DUF3826 domain protein nanobody: a step-by-step record of the CDR swaps

The target is the DUF3826 domain-containing protein from Bacteroides acidifaciens; the chain used may be one domain of it: MKGLRRVLTEEQIEQILDKYTVGKVAFTLKGYQAIVPNMTEEETAFVLEQLKLAREQAIDYKNMKQISAVFEIYKTKCEQYFNEHGRNWRQMFKDYVNKRNAEKKAQGKKK

The binder is a nanobody, a single antibody domain that meets its target mainly through three loops, CDR1, CDR2 and CDR3. The starting design: DVQLQASGGGSVQAGGSLRLSCVASQNINTFVFMGWYRQVPGSQRERVALIDDGVTLYAGSVEGRFTISRDNAKNSIYLQMNNLKPEDSAVYYCRAFRRRGYWGQGTQVTVSS

Computed backbone of the complex, before any changes:
């Protein structure tokens, strides 16, 4: 981002960062829905609320690395939420990775 | 009490388009999210699209063909459905969530071959 500031206006930089943060919220939510079996509307709302807070807190940062670091804080909060509300995050993630690996193997091994 | 009024359903041939509308009786900014669901008889309702303040999420089967949008001034969300397929035929429901979920009345979409 530092090099981008030298060739872009402040408004253009803000537009790039806004798109990046909106994209992170969408990708993160999509990820949770793929990992969490039968994700409830209450769980979806909690994750969205945390991601909105992450986006609001990130607004003052001027590079993608700092923005990502803010989002990681709230991702950790979401994982703790799942563990405290009847889920097992580590197991869900492990199951997701195993499922994805099995799908890749099936695609690659079809004659 | 939250009321959601869905409209815009109808019959269309495959490849056609329809636009669904849902008007809420309360300020839609107070919901955590809104969305569209659909149901074929004998099946559970499935999420088609979700929207929150510029963040959107789609079911894989409709991604690239459907677009959810929001107009705060009209207390409305919309679902633009393009390149419709017979498997998109269903009753479409508007959904709004704030600590609990609220359903609109369904609007029938029928796509013929």
């Amino acid at each position: 981002m530092k090099g981008l500031r030298r060739v872009l206006t402040e408004e253009q930089i803000e537009q790039i960062l806004d798109k990046y943060t909106v994209g992170k919220v969408a990708f993160t939510l999509k990820g949770y829905q793929a990992i969490v079996p039968n994700m409830t509307e209450e769980e979806t709302a909690f994750v969205l609320e945390q991601l909105k807070l992450a986006r609001e807190q990130a607004i003052d940062y001027k590079n993608m690395k700092q923005i990502s670091a803010v989002f990681e804080i709230y991702k950790t909060k979401c994982e703790q939420y799942f563990n405290e509300h009847g889920r097992n995050w580590r197991q869900m993630f492990k199951d997701y990775v195993n499922k994805r690996n099995a799908e890749k193997k099936a695609q690659g091994k079809k004659k | 009490d939250v009321q959601l009024q869905a409209s815009g359903g109808g019959s269309v041939q495959a490849g056609g388009s329809l636009r669904l509308s849902c008007v809420a009786s309360q300020n839609i900014n107070t919901f955590v999210f809104m969305g569209w669901y659909r149901q074929v008889p004998g099946s559970q309702r499935e999420r088609v699209a979700l929207i929150d303040d510029g963040v959107t999420l789609y079911a894989g089967s409709v991604e690239g063909r459907f677009t959810i949008s929001r107009d705060n001034a009209k207390n409305s969300i919309y679902l633009q459905m393009n390149n419709l397929k017979p498997e998109d035929s269903a009753v479409y429901y508007c959904r709004a969530f704030r600590r609990r979920g609220y359903w609109g009345q369904g609007t029938q979409v029928t796509v013929s071959s």

Residues are numbered sequentially along each chain as shown, so the nanobody numbers do not follow an antibody scheme. The structures and the effects on binding are both computed by a model, not measured; whether any of these designs really binds is unknown.

The site is a helical surface on the target. One stretch carries D18, V22, V25, A26, L29, K30 and Q33; another carries E41, E42, T44, A45, L48, E49 and, further along, R55. It is a mixed surface: small and greasy side chains (V22, V25, A26, L29, A45, L48) sit among acids and a few bases. In the starting model, CDR1 places binder V32 and F33 on the second stretch, around A45 and L48. CDR2 reaches the first stretch with V55 and L57, while its D52 pairs with target K52. In CDR3, R95 forms a salt bridge with target E41, and F97 lies against E41, E42 and A45. Two framework residues help: Y37 hydrogen-bonds to E41, and E63 pairs with K30. Each step below is compared with the running best, which at first is the starting design.

Step 1 is F33K, in CDR1. The phenylalanine lies against target E41, T44 and L48, and the swap puts a long, positively charged chain in place of its ring. Predicted binding is weaker, and the starting design stays the running best. The model gives no reliable placement for K33, so its new contacts can't be read. A likely reason is that lysine, even with an acid nearby, does not replace the broad greasy contact of the ring on L48.

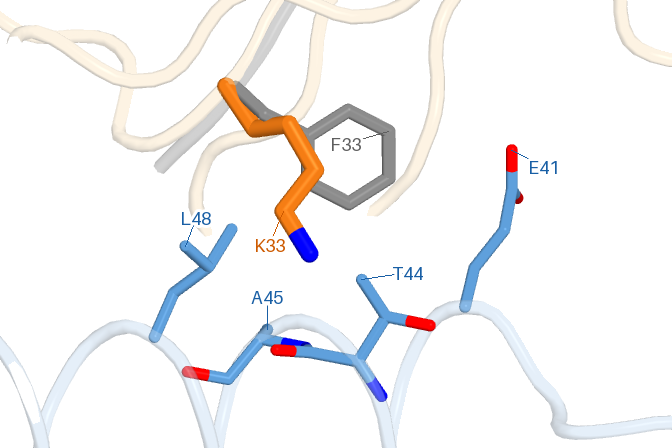
Close-up of F33K with target residues E41, T44, A45 and L48 in blue, the old side chain in gray and the new one in orange. Only one of the repeated predictions is pictured each time, with dashes for its possible hydrogen bonds; the discussion ignores those that don't recur across predictions.

Step 2 is L57N, in CDR2. The leucine sits on target L29, K30 and Q33, a patch that is only partly greasy. With asparagine there, predicted binding is stronger, and L57N is carried forward. N57 keeps its contact with L29 and adds a hydrogen bond to Q33, while neighboring V55 now also touches target E10. The gain probably reflects a polar side chain suiting Q33 better than leucine does, without giving up L29.

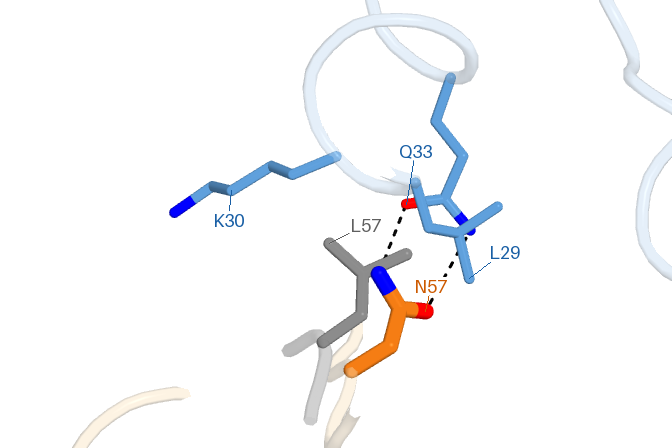
Close-up of L57N with target residues L29, K30 and Q33.

Step 3 makes two swaps at once, V32Q in CDR1 and R95Q in CDR3. In the running best, V32 rests on target A45 and E49, and R95 holds its salt bridge with E41. The pair makes predicted binding much weaker, so neither swap is kept. Neither glutamine has a dependable position in the model. Losing the positive charge opposite E41 is a plausible part of the cost, but with both residues changed together the blame can't be divided.

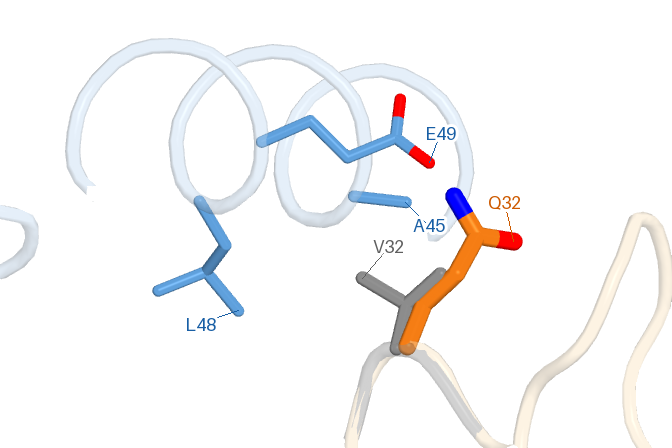
Close-up of V32Q with target residues A45, L48 and E49.

Step 4 is V32R, at the same CDR1 position. Valine's contacts are again A45 and E49, and arginine brings length and a positive charge to a spot with two acids close by. Predicted binding is weaker, and the running best is unchanged. R32 does form salt bridges with target E42 and E49 and still touches A45. The whole binder shifts, though, and V55 in CDR2 loses its contacts with E10, L29 and L48. The new charge pairs may simply not repay what is lost elsewhere.

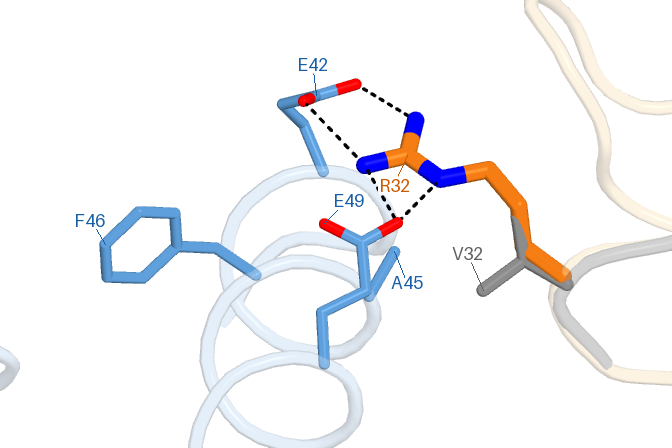
Close-up of V32R with target residues E42, A45, F46 and E49.

Step 5 is G54K, in CDR2. Glycine has no side chain, and here it makes only slight contact with target E10 and R55. With lysine, predicted binding is much stronger, and G54K joins L57N in the running best. K54 forms a salt bridge with D18 and lies against V22. V55 resettles too, leaving E10, L29 and L48 for V25 and A26. The likely gain is a charge match with D18 where there was almost nothing before, and it seems to outweigh the nearness of R55, which carries the same charge as the lysine.

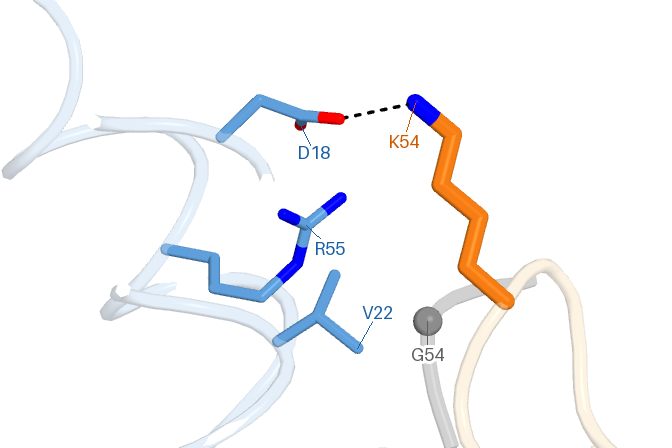
Close-up of G54K with target residues D18, V22 and R55.

Step 6 pairs L50M, in CDR2, with R95V, in CDR3. L50 only grazes target T44, whereas R95 holds the salt bridge with E41. Predicted binding is much weaker, and both swaps are dropped. The model is unsure where either new side chain goes. Valine cannot pair with E41, which probably hurts, but this step doesn't show how much of the loss belongs to position 50.

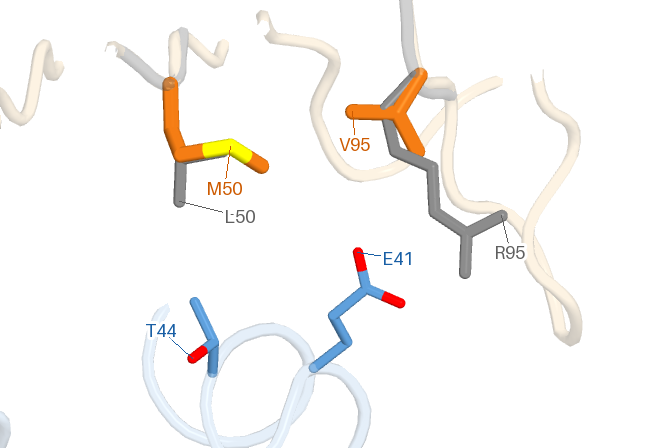
Close-up of L50M and R95V with target residues E41 and T44.

Step 7 is L50R, changing position 50 alone. The leucine's only target contact is the same slight one with T44, and arginine is larger and charged. Predicted binding is much weaker, so L50 stays. R50 has no trustworthy placement. So large a drop from a residue that touches so little of the target isn't explained by the contacts.

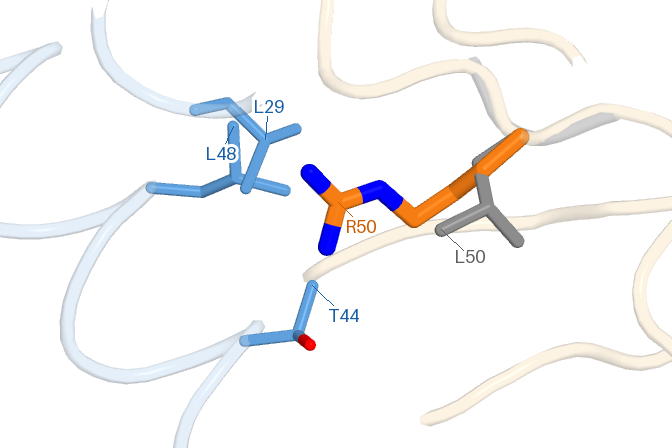
Close-up of L50R with target residues L29, T44 and L48.

Step 8 is F97Y, in CDR3. The phenylalanine lies on target E41, E42 and A45, and tyrosine keeps the ring while adding a hydroxyl group. Predicted binding is essentially unchanged, and the running best keeps F97. Y97 touches the same three residues, which fits the flat result: the ring seems to do the work, and the hydroxyl adds no contact of its own.

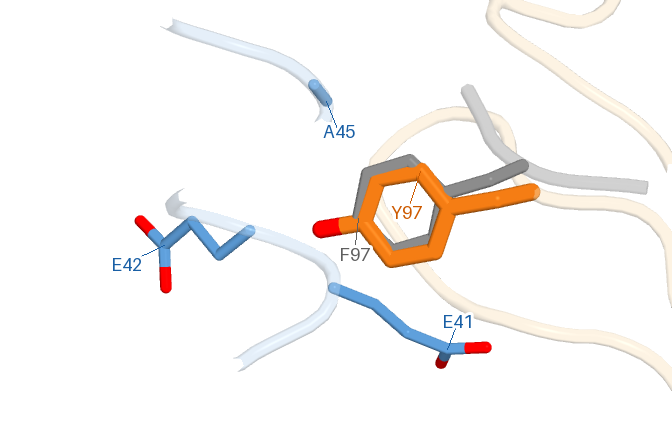
Close-up of F97Y with target residues E41, E42 and A45.

Step 9 combines D52A, in CDR2, with F97Y again. D52 paired with target K52 in the starting model, but in the running best it only brushes L48. F97 has its usual contacts with E41, E42 and A45. Together the swaps make predicted binding stronger, and both are carried forward. A52 now packs against L48, Y97 stays where F97 was, and the neighboring D53, itself unchanged, gains a salt bridge with target R55. Since F97Y alone changed little, the gain probably depends on D52A, where a small greasy side chain suits L48 better than an acid. D52A was not tried alone, so a joint effect remains possible.

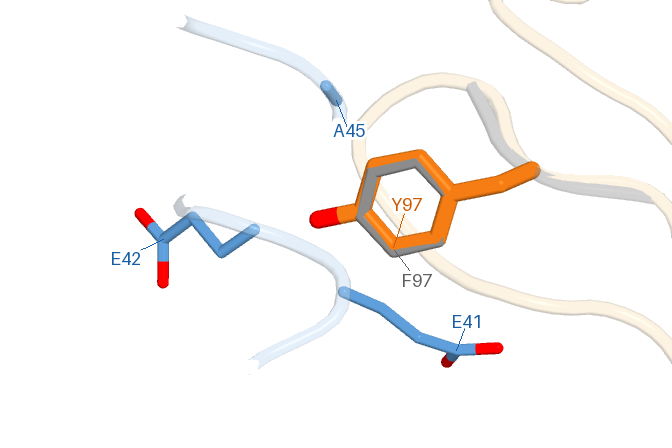
Close-up of F97Y, from the step that also carries D52A, with target residues E41, E42 and A45.

Step 10 is L50V, a modest trim of one greasy side chain to another. L50 now lightly touches target T44 and L48. Predicted binding is much weaker, and the leucine is kept. V50 can't be placed with confidence. As with arginine at this position, the few target contacts don't account for the size of the loss.

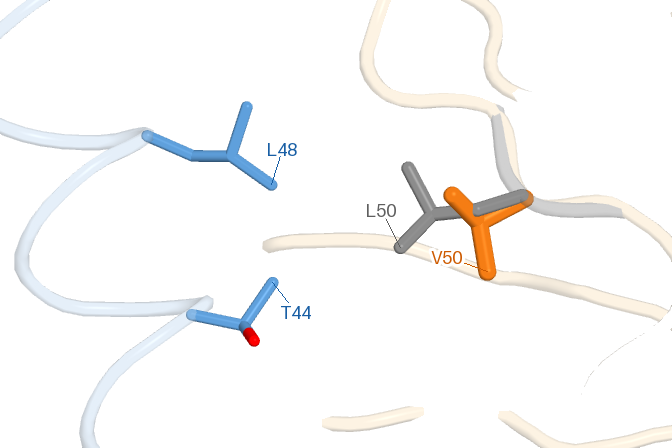
Close-up of L50V with target residues T44 and L48.

Step 11 is K54G, which returns position 54 to the glycine of the starting design. K54 pairs with target D18 and lies on V22, with R55 close by. Predicted binding is much weaker, and K54 stays. G54 has only a faint contact with V22, and the salt bridge with D18 is gone. This mirrors step 5, and losing that charge pair is the likeliest reason.

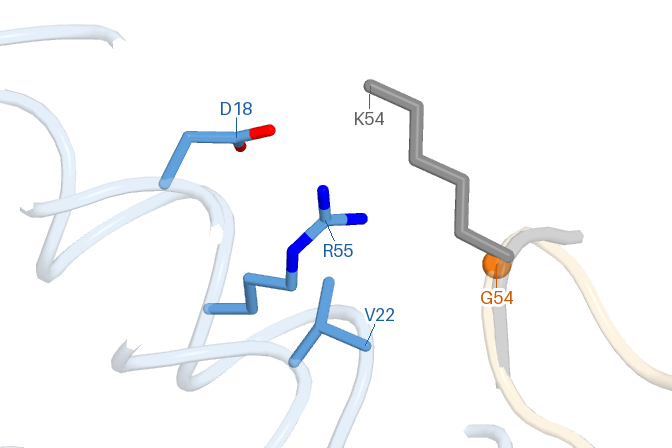
Close-up of K54G with target residues D18, V22 and R55.

Step 12 is V32N, in CDR1. The valine rests on target A45 and E49; asparagine is of similar size but polar. Predicted binding is weaker, and V32 remains. N32 still touches A45 but loses E49, and forms no hydrogen bond in exchange. A polar group against the alanine is probably a poorer match than valine.

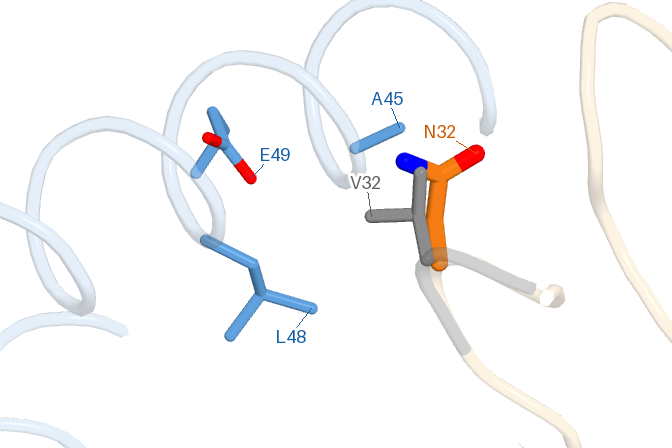
Close-up of V32N with target residues A45, L48 and E49.

Step 13 is R95E, in CDR3, which reverses the charge facing target E41. R95 makes a salt bridge there. Predicted binding is much weaker, and R95 is kept. The model offers no firm position for E95. The likely reason is simple: two acids repel each other where an opposite pair used to attract.

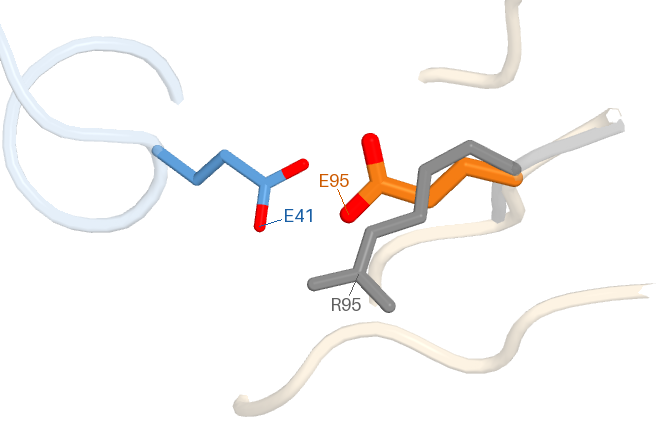
Close-up of R95E with target residue E41.

Step 14 is N57D, in CDR2. N57 touches target L29 and hydrogen-bonds to Q33, with K30 nearby; aspartate is nearly the same size but negatively charged. Predicted binding is weaker, and N57 stays. D57 keeps both contacts and adds a salt bridge with K30. Meanwhile K54 loses D18 and V22, and V55 trades V25 for L29 and L48. The extra pair with K30 seems to be worth less than the K54 contacts that disappear.

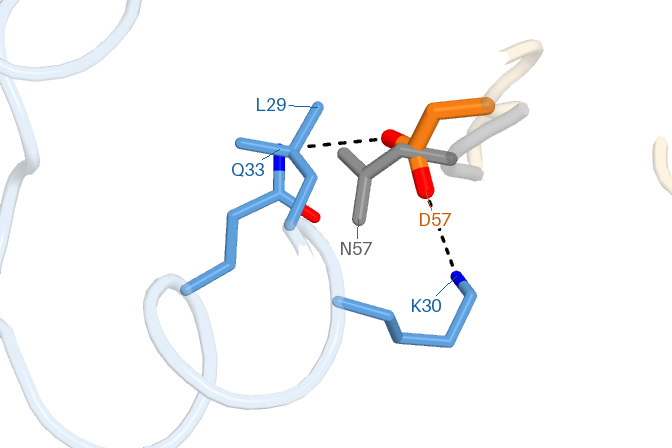
Close-up of N57D with target residues L29, K30 and Q33.

Step 15 is Y97I, in CDR3. Y97 lies across target E41, E42 and A45, and isoleucine is greasy but has no ring. Predicted binding is much weaker, and Y97 is retained. I97 has no reliable placement. Phenylalanine and tyrosine serve about equally well here, so the missing aromatic ring is the probable cause.

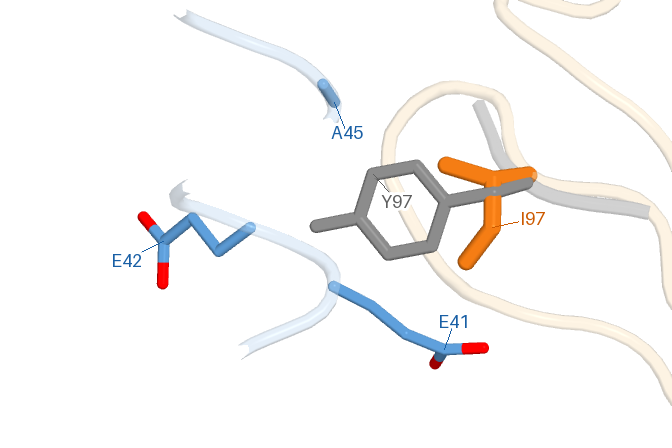
Close-up of Y97I with target residues E41, E42 and A45.

Step 16 is R95N, in CDR3. R95 has its salt bridge with target E41, and asparagine is shorter and uncharged. Predicted binding is weaker, and the running best does not change. N95 does hydrogen-bond to E41, but framework Y37 loses its own hydrogen bond to that residue. A neutral side chain probably makes a weaker partner for the acid than arginine does.

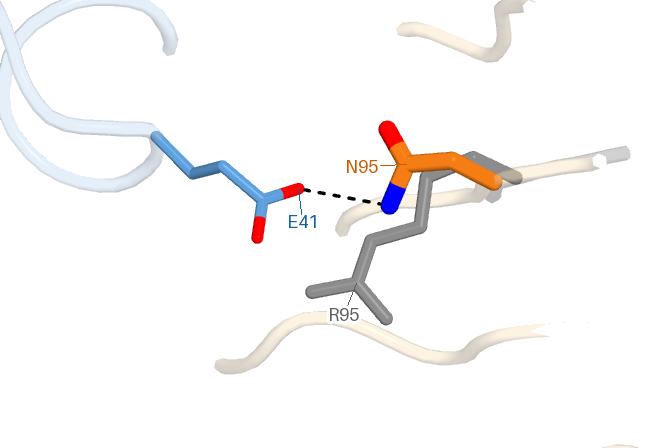
Close-up of R95N with target residue E41.

The overall best is therefore the design from step 9, which carries L57N, G54K, D52A and F97Y: DVQLQASGGGSVQAGGSLRLSCVASQNINTFVFMGWYRQVPGSQRERVALIADKVTNYAGSVEGRFTISRDNAKNSIYLQMNNLKPEDSAVYYCRAYRRRGYWGQGTQVTVSS

Its predicted binding is much stronger than that of the starting design, and the model is confident in its interface.

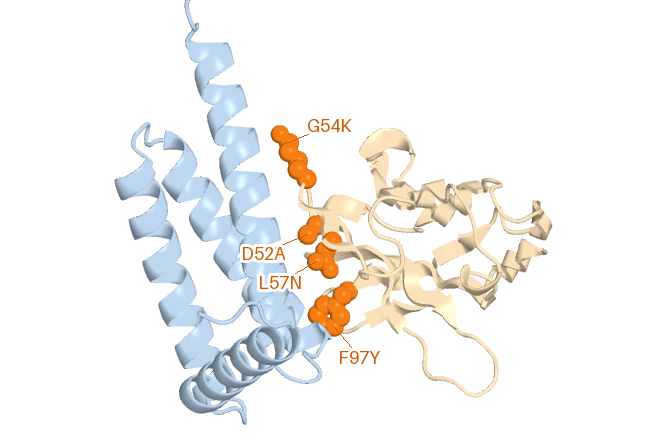
The whole final complex, with the target in pale blue, the binder in pale orange and the side chains that differ from the start as orange spheres.

What the predictions favor is a binder that matches this mixed surface patch by patch. Over E41, position 95 wants a positive charge. Arginine is best of everything tried: asparagine is weaker and glutamate much weaker, while glutamine and valine were seen only alongside other swaps, both times with much weaker predicted binding. Beside it, position 97 wants an aromatic ring on E41, E42 and A45; phenylalanine or tyrosine will do, but isoleucine will not.

Around A45 and L48, CDR1 does best with greasy side chains. Valine at 32 outperforms arginine and asparagine, and glutamine fared badly in a double swap. The arginine result is a useful warning, because new salt bridges did not make up for a shifted binder. At 33, the phenylalanine ring is favored over lysine, the only alternative tried.

CDR2 needs more variety. Position 54 wants a lysine to reach D18 and V22, supported by swaps in both directions. Position 57 wants a neutral polar side chain: asparagine, touching L29 and bonding to Q33, beats both leucine and aspartate. A small alanine at 52, against L48, looks favorable, though it was tested only together with F97Y. Leucine at 50 is best left alone. Arginine and valine are both much weaker there, and methionine did poorly in a double swap, for reasons the contacts don't show.

The main things to avoid are an acid facing E41, loss of the ring at 97, and any new charge pair that costs contacts elsewhere in the interface.